# Antibody Fv design against OsmC

The target is the bacterial osmotically inducible protein OsmC: MGVKISCDYLGDLRVRATHGPSGVELITDAPVDNQGKGESFSPTDLAATALASCILTILGIQARGLGLDFRGMRIEVEKHMTAQPPRRIAKLDVAIRMPAGIPEDLRPRLMRAAEACPVKQSLHPDTEIALVWEWR

The starting antibody Fv is: VH: QVQLVQSGAEVKKPGASVKVSCKAFGYTFTDYLMHWVRQAPGQGLEWVGWILPSDGRTNYAQKFQGRVTMTRDTSISTAYMELSRLRSDDTAVYYCAREDLALMSLDIWGQGTMVTVSS VL: DIQMTQSPSSVSASVGDRVTIACRASESINDFLNWYQQRPGKAPQLLIYAADKLYSGVPSRFSGSGSGTDFTLTINSLQPEDFATYYCQQGLILRTTFGGGTKLEIK

Predicted starting complex, target first:
């Protein structure tokens, strides 16, 4: 039912996370502006990454019912931290680039699906999330 | 004022084809997806397929693949569903229903067309 | 395709009662769950979209809840006009599917 994730502190502000069901691992590092070396994703970088990948995943699911090829979808996300306490993600600027060949009248459905992605729904309500779409 | 009006009841023999029409009123026909859903007597709702009126693209439930054809005529705001090689278990009320793509739901339904398949 | 399972298949209740109807999806559909009301001899009508949002003109005694795979429709203070069959439907993918329906009978 739940998904088990194990995290091990490796020293030097590095953490190894292991996805229980698959065994897949990833390594985090603290960001340079928070005493790290910036040599991998920081924890808040992973939160931004989770949003981007969640949006791409739900858009990919939409392709199941459309008979369209969504390969080539791309997201760029820019993370902005708060300038004042408490330290948190203040804003995520998300640029979503869709491939050619998507009928214009389906755009509202795709945008509605992206707005409802579970990671977006899970982020702090004061985090500003700006989705900007580029349609070809 | 927004409504979908379907063609009248049909009685067909096994092996025949039927073509049901669905005319849209009170909205821009090409702005919404059109679904077809059937309901056999005393049974639940069963999705047949959809058509995108702007370009005519379709998607059909696997059960109907090869027997159903959905078309539309945008000049008269009308969608059509044709079901061929009819069998007695195709006896059902056939509904058209538009999808509001921003709601991702079927917000307006036609009144239904009874198709009876019997010897 | 995504299978939708409704329970119960029928329920009897009195005017003024609170009734709940359950719907389960075979895989996560996030919030993309719709509810429809079908009165005898009529076409279905949209009642709730996005799991918990009332469609225009729907009385506030209707509410929806749930996310992921498990959803409920609740009718507070049942009225005589609520005698109908209720269907859930997943809207996540355009190859949509309906639950088997729940017939609500007024005692």

Numbering is sequential along each chain. The site is mostly helical, with hydrophobic target residues I58, I61, L66 and L106 alongside charged D105, R109 and R112. At the start, heavy-chain CDR-H2 contacts target L66 and the region around D105, heavy-chain E99 forms a salt bridge with target R109, and light-chain CDR-L3 lies along target I58 to L66.

All structures and outcomes here are computed predictions that have not been verified by measurement. Each step is compared with the template, the best design so far.

## Step 1: heavy-chain L101G and M104I

Heavy-chain L to G at position 101 and M to I at position 104 leave the ranking about the same. G101 gives up the leucine's packing against target L106 and R109, while I104 keeps the methionine's contacts with target R109 and R112 and adds A113. The leucine seems dispensable, unless gains elsewhere mask its loss. Neither change is kept.

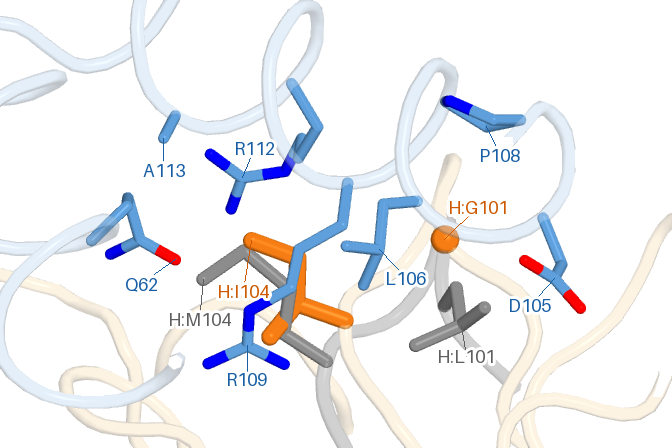
Heavy-chain L101G and M104I near target L106, R109, R112 and A113, with old side chains gray, new ones orange and target residues blue. Dashes in these pictures mark polar contacts in a single prediction; the text goes by what most predictions agree on, which may be fewer bonds.

## Step 2: heavy-chain A102G, light-chain L92V

With heavy-chain A to G at position 102 and light-chain L to V at position 92, the design ranks far worse. Previously, A102 grazes target P108 and R112, and L92 rests on target I58 and I61. The variant cannot be placed reliably, so there are no new contacts to compare. A floppier CDR-H3 or valine's shorter reach could be responsible.

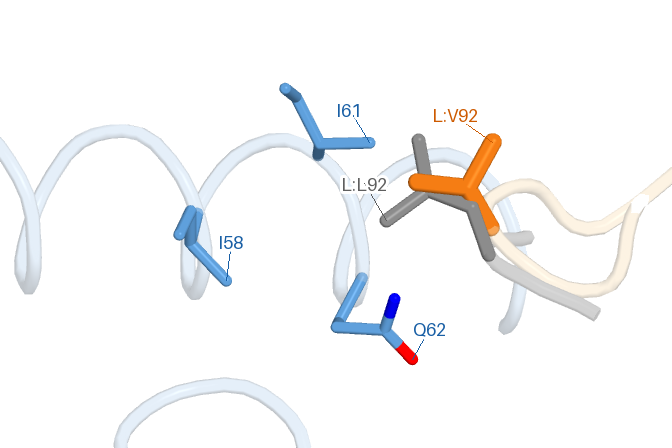
Light-chain L92V with target I58, I61 and Q62.

## Step 3: heavy-chain L101G, light-chain L92F

Heavy-chain L to G at position 101 and light-chain L to F at position 92 are predicted to improve binding. F92 keeps the packing against target I61 and the backbone hydrogen bonds to Q62 and R109, but not the packing against I58. As G101 withdraws from target L106, heavy-chain L33 settles against target D105 and L106. Heavy-chain D31 also comes close to the similarly charged target E104.

Since G101 brings no gain in step 1, the aromatic ring is the likelier contributor, although it is not tested alone. Both changes enter the template.

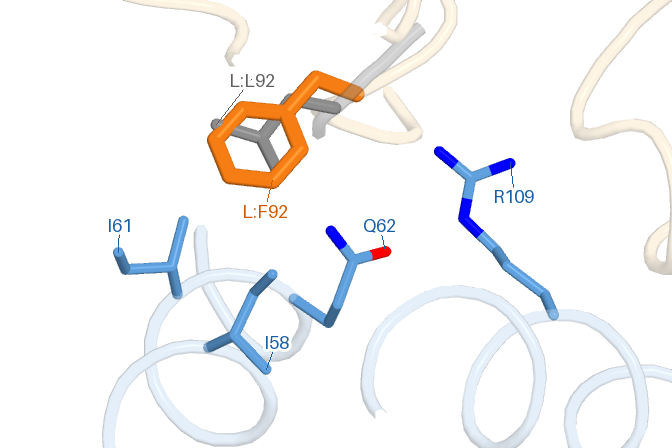
Light-chain L92F with target I58, I61, Q62 and R109.

## Step 4: heavy-chain D31S, light-chain N30L

The modelled interface improves with heavy-chain D to S at position 31 and light-chain N to L at position 30. Serine removes the negative charge near target E104, plausibly relieving repulsion. L30 only brushes target I58, A116 and P118, but may suit that nonpolar patch better than an amide does. Heavy-chain R57 also gains packing against target L68. Both changes are carried forward.

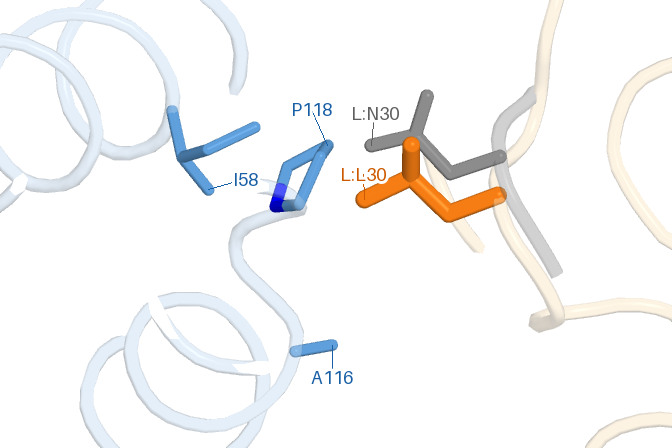
Light-chain N30L with target I58, A116 and P118.

## Step 5: heavy-chain L52Y and M104I

Heavy-chain L to Y at position 52 and M to I at position 104 are expected to hurt. Y52 still lies against target P103 and L106 but loses D105, and nearby heavy-chain S54 loses its backbone hydrogen bond to that aspartate. I104 no longer packs against target A113. Because I104 is tolerated in step 1, a ring too bulky for CDR-H2 is the more probable cause.

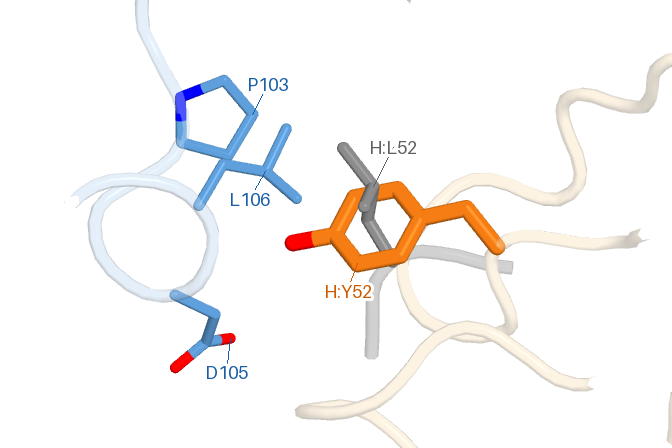
Heavy-chain L52Y with target P103, D105 and L106.

## Step 6: heavy-chain Y32R and M104G

The design carrying heavy-chain Y to R at position 32 and M to G at position 104 ranks worse. Y32 only skims target D105, and R32 finds no stable partner. Glycine removes the side chain that lies across target R109, R112 and A113, and heavy-chain W50 loses its contact with target L66. Lost packing probably outweighs gains such as a salt bridge from light-chain D31 to target R112.

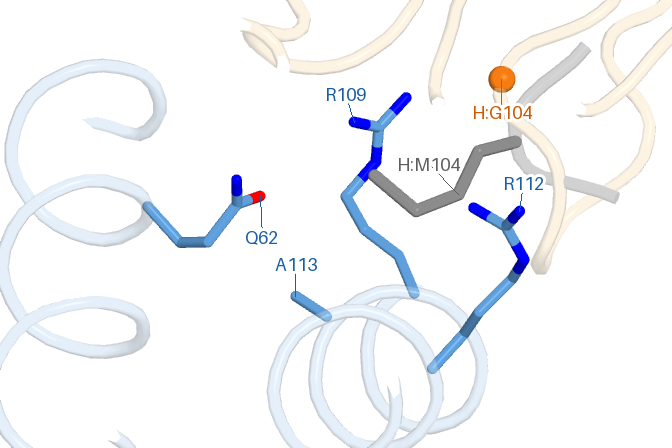
Heavy-chain M104G with target R109, R112 and A113.

## Step 7: light-chain D31T and F92W

Light-chain D to T at position 31 and F to W at position 92 make little difference to predicted binding. Neither residue at 31 engages the target consistently. W92 preserves the backbone hydrogen bonds and extends its packing from target I61 to I58 and A113. There appears to be room for a larger ring, without a clear benefit. The template is unchanged.

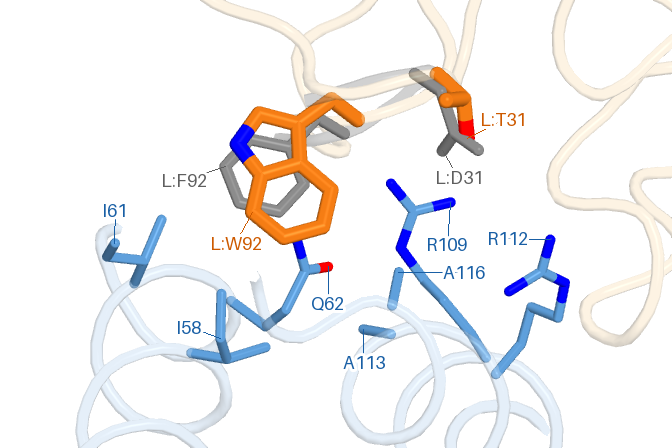
Light-chain D31T and F92W with target I58, I61, Q62, R109, R112 and A113.

## Step 8: heavy-chain N59L and M104H

After heavy-chain N to L at position 59 and M to H at position 104, the design ranks about level with the template. Leucine cannot make the asparagine's hydrogen bond to the backbone of target G65. H104 loses target A113 but still packs against R109 and R112, and it hydrogen bonds to the R109 backbone. Losses and gains may cancel, and neither change is kept.

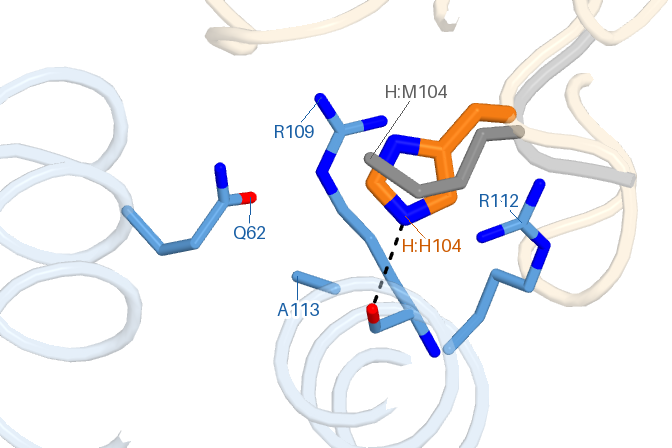
Heavy-chain M104H with target R109, R112 and A113.

## Step 9: heavy-chain Y32R and L33E

Heavy-chain Y to R at position 32 and L to E at position 33 are predicted to impair binding severely. R32, like the tyrosine, hardly reaches target D105. E33 keeps the leucine's contact with target L106 but loses D105, and heavy-chain R57 leaves target L68. These modest shifts do not explain so large a drop. Placing a carboxylate against a leucine and near an aspartate may be the real cost.

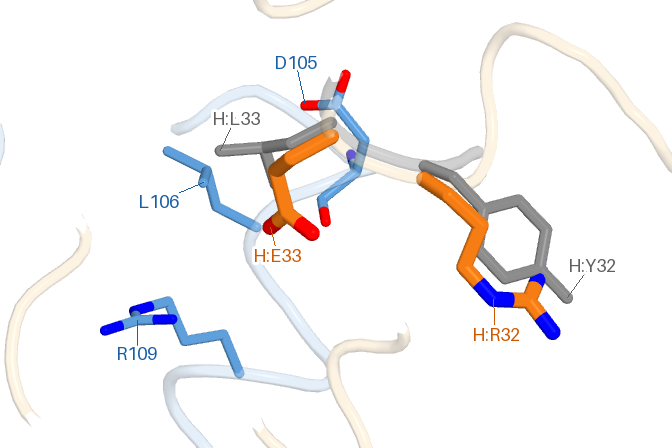
Heavy-chain Y32R and L33E with target D105, L106 and R109.

## Step 10: heavy-chain A102S, light-chain L94S

Heavy-chain A to S at position 102 and light-chain L to S at position 94 are expected to help. Position 102 stays at the fringe of target P108 and R112. S94 gives up packing against target R109, retains L66 and adds a hydrogen bond to the backbone of target G65. That bond is a plausible source of the gain, which comes even though heavy-chain L33 loses its packing. The template takes both serines.

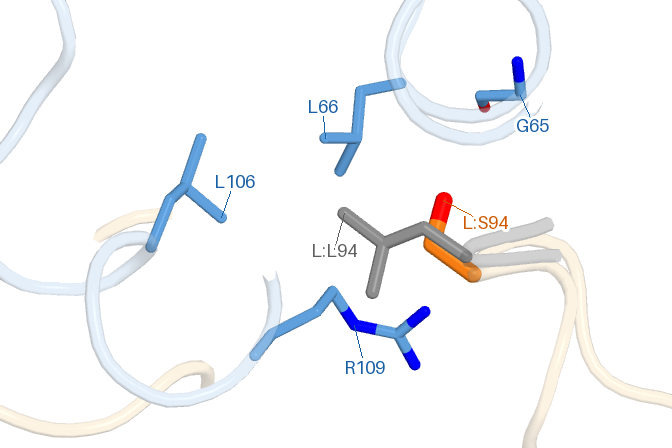
Light-chain L94S with target G65, L66 and R109.

## Step 11: heavy-chain L52R and S54R

The modelled interface deteriorates sharply with heavy-chain L to R at position 52 and S to R at position 54. Both arginines form salt bridges with target D105, replacing the leucine's packing and the serine's hydrogen bonds to that residue. Elsewhere, heavy-chain R57 and light-chain S94 lose their packing against target L68 and L66, respectively. Two long, positive side chains may crowd and repel each other, costing more than the salt bridges return.

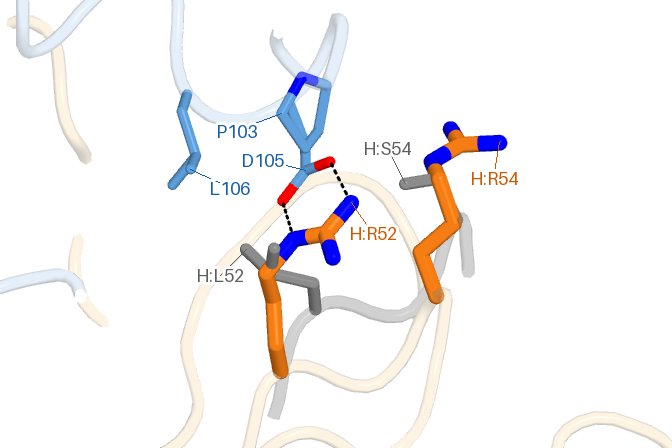
Heavy-chain L52R and S54R with target P103, D105 and L106.

## Step 12: heavy-chain E99W and G101F

Heavy-chain E to W at position 99 and G to F at position 101 give a design that ranks far worse. In the template, E99 pairs with target R109 and G101 sits lightly beside it. No dependable binding geometry emerges for the variant. Tryptophan cannot form the salt bridge, and two added rings may overfill the space, but these effects cannot be separated.

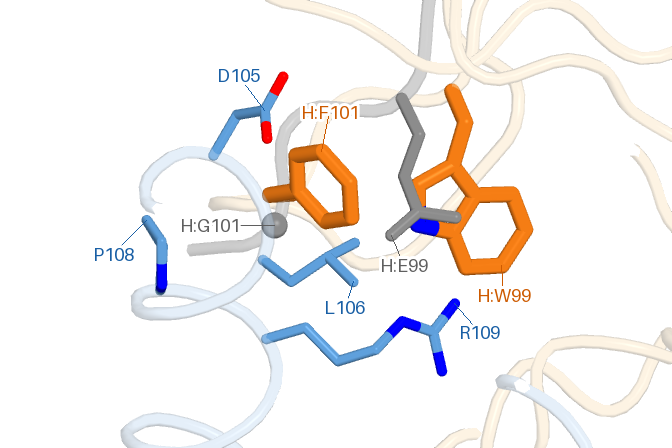
Heavy-chain E99W and G101F with target D105, L106, P108 and R109.

## Step 13: heavy-chain M104I, light-chain F32I

Heavy-chain M to I at position 104 and light-chain F to I at position 32 are expected to be roughly neutral. I104 matches the methionine's packing against target R109, R112 and A113. I32 keeps target A116 but loses R112 and A113, perhaps offset by a new salt bridge from light-chain D31 to target R112. The template stays as it is.

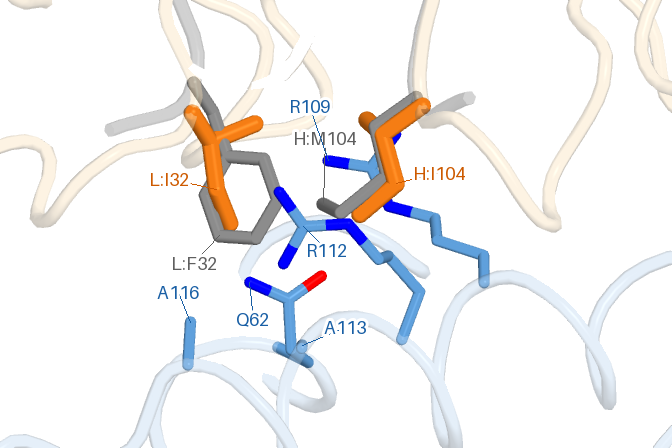
Heavy-chain M104I and light-chain F32I with target R109, R112, A113 and A116.

## Step 14: heavy-chain S31D, light-chain F92L

Two reversions, heavy-chain S to D at position 31 and light-chain F to L at position 92, are predicted to impair binding. L92 holds the backbone hydrogen bonds but loses the packing against target I61. D31, like the serine, is only marginally in contact with target D105, yet it returns a negative charge to an acidic stretch. Either could contribute, consistent with steps 3 and 4.

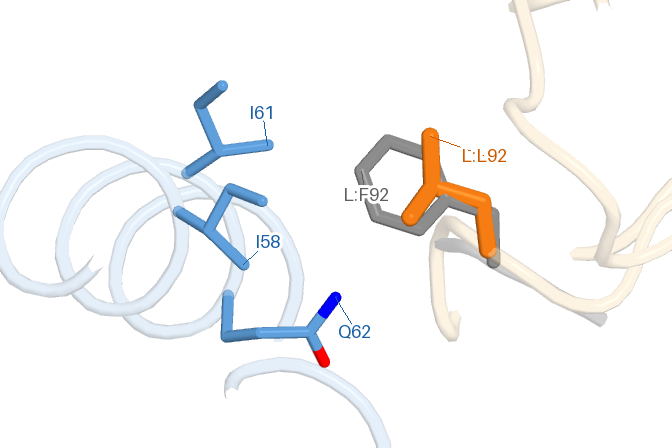
Light-chain F92L with target I58, I61 and Q62.

## Step 15: heavy-chain N59Y and G101Q

With heavy-chain N to Y at position 59 and G to Q at position 101, the design ranks worse. Y59 trades the hydrogen bond to target G65 for packing against G65 and L66. Q101 bonds to the backbone of target D105 and leans on R109. Meanwhile, heavy-chain S54 loses its backbone bond to target D105, and heavy-chain R57 and M104 lose target L68 and A113, respectively. The larger side chains may gain their contacts by displacing others.

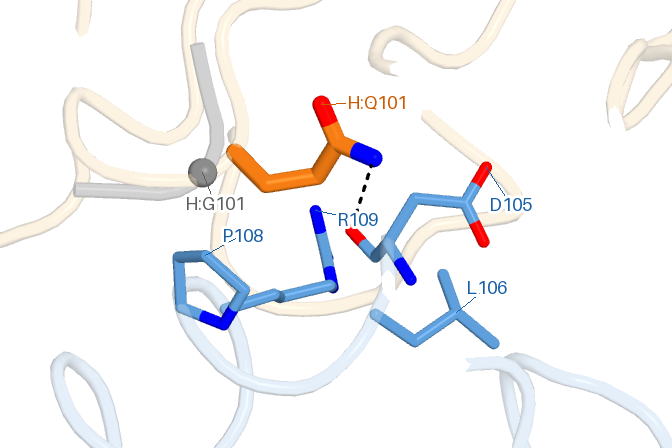
Heavy-chain G101Q with target D105, L106, P108 and R109.

## Step 16: light-chain F92L and S94L

Light-chain F to L at position 92 and S to L at position 94 are expected to hurt greatly. L92 makes the same kinds of contact as the phenylalanine, while L94 regains target R109 and forfeits the hydrogen bond to G65. Light-chain L30 and F32 lose packing against target A116 and A113, respectively. The drop exceeds that of step 14, which shares L92, suggesting that S94 matters.

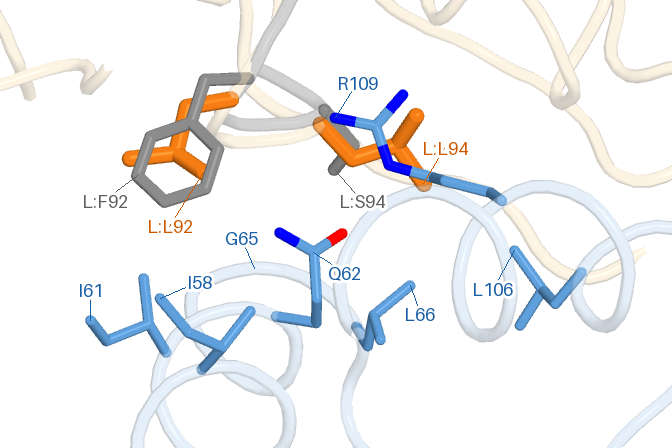
Light-chain F92L and S94L with target I61, Q62, G65, L66 and R109.

## Step 17: heavy-chain L52I, light-chain G91T

The modelled interface deteriorates after heavy-chain L to I at position 52 and light-chain G to T at position 91. I52 keeps the contacts with target P103, D105 and L106, and T91 keeps the backbone hydrogen bond to target R109. However, neighbouring light-chain F92 loses its own bond to that arginine, and heavy-chain R57 leaves target L68. Threonine may distort a loop shape that glycine permits, though isoleucine's branching could also matter.

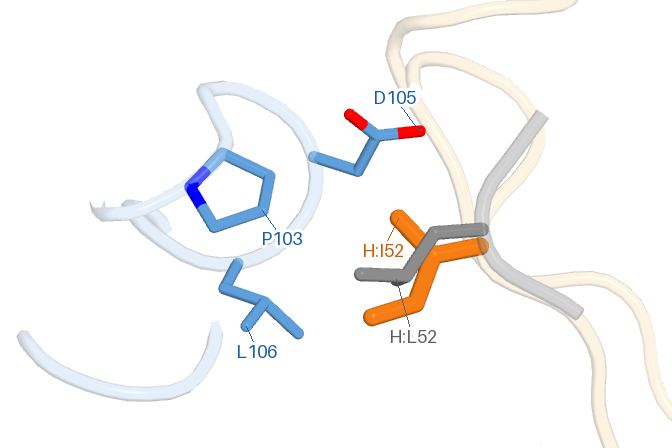
Heavy-chain L52I with target P103, D105 and L106.

## The resulting design

The template from step 10 is the best overall and ranks far better than the start. It carries heavy-chain S31, G101 and S102 and light-chain L30, F92 and S94.

Its sequence is: VH: QVQLVQSGAEVKKPGASVKVSCKAFGYTFTSYLMHWVRQAPGQGLEWVGWILPSDGRTNYAQKFQGRVTMTRDTSISTAYMELSRLRSDDTAVYYCAREDGSLMSLDIWGQGTMVTVSS VL: DIQMTQSPSSVSASVGDRVTIACRASESILDFLNWYQQRPGKAPQLLIYAADKLYSGVPSRFSGSGSGTDFTLTINSLQPEDFATYYCQQGFISRTTFGGGTKLEIK

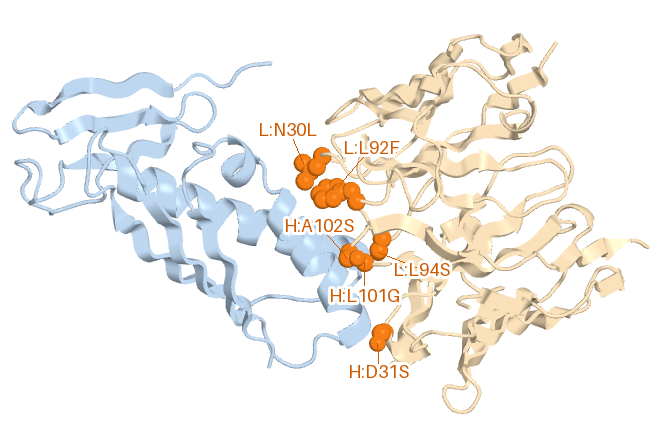
The whole final complex, with the target pale blue, the binder pale orange and side chains that differ from the start as orange spheres.

## What OsmC wants from a binder

The predictions favor an interface centred on target R109, held by acidic heavy-chain E99 and the backbone of light-chain G91 and F92. In the light chain, they favor an aromatic residue at 92 against target I61, and a small hydrogen bond donor at 94 facing the backbone of target G65. Nonpolar light-chain residues 30 and 32 cover the patch around target A116.

In the heavy chain, they favor leucine at 52 against target P103 and L106, serine at 54 bonding to target D105, and an uncharged residue at 31. Glycine suffices at 101. Position 104 appears to need a side chain that packs along target R109 and R112, with isoleucine or histidine able to stand in for methionine in some pairings.

The predictions argue against acids at heavy-chain 31 and 33, tyrosine at 52, paired arginines at 52 and 54, paired aromatics at 99 and 101, and glycine at 104. In the light chain, they disfavor threonine at 91 and valine or leucine at 92. Because every step makes two changes, these preferences at single positions remain inferences.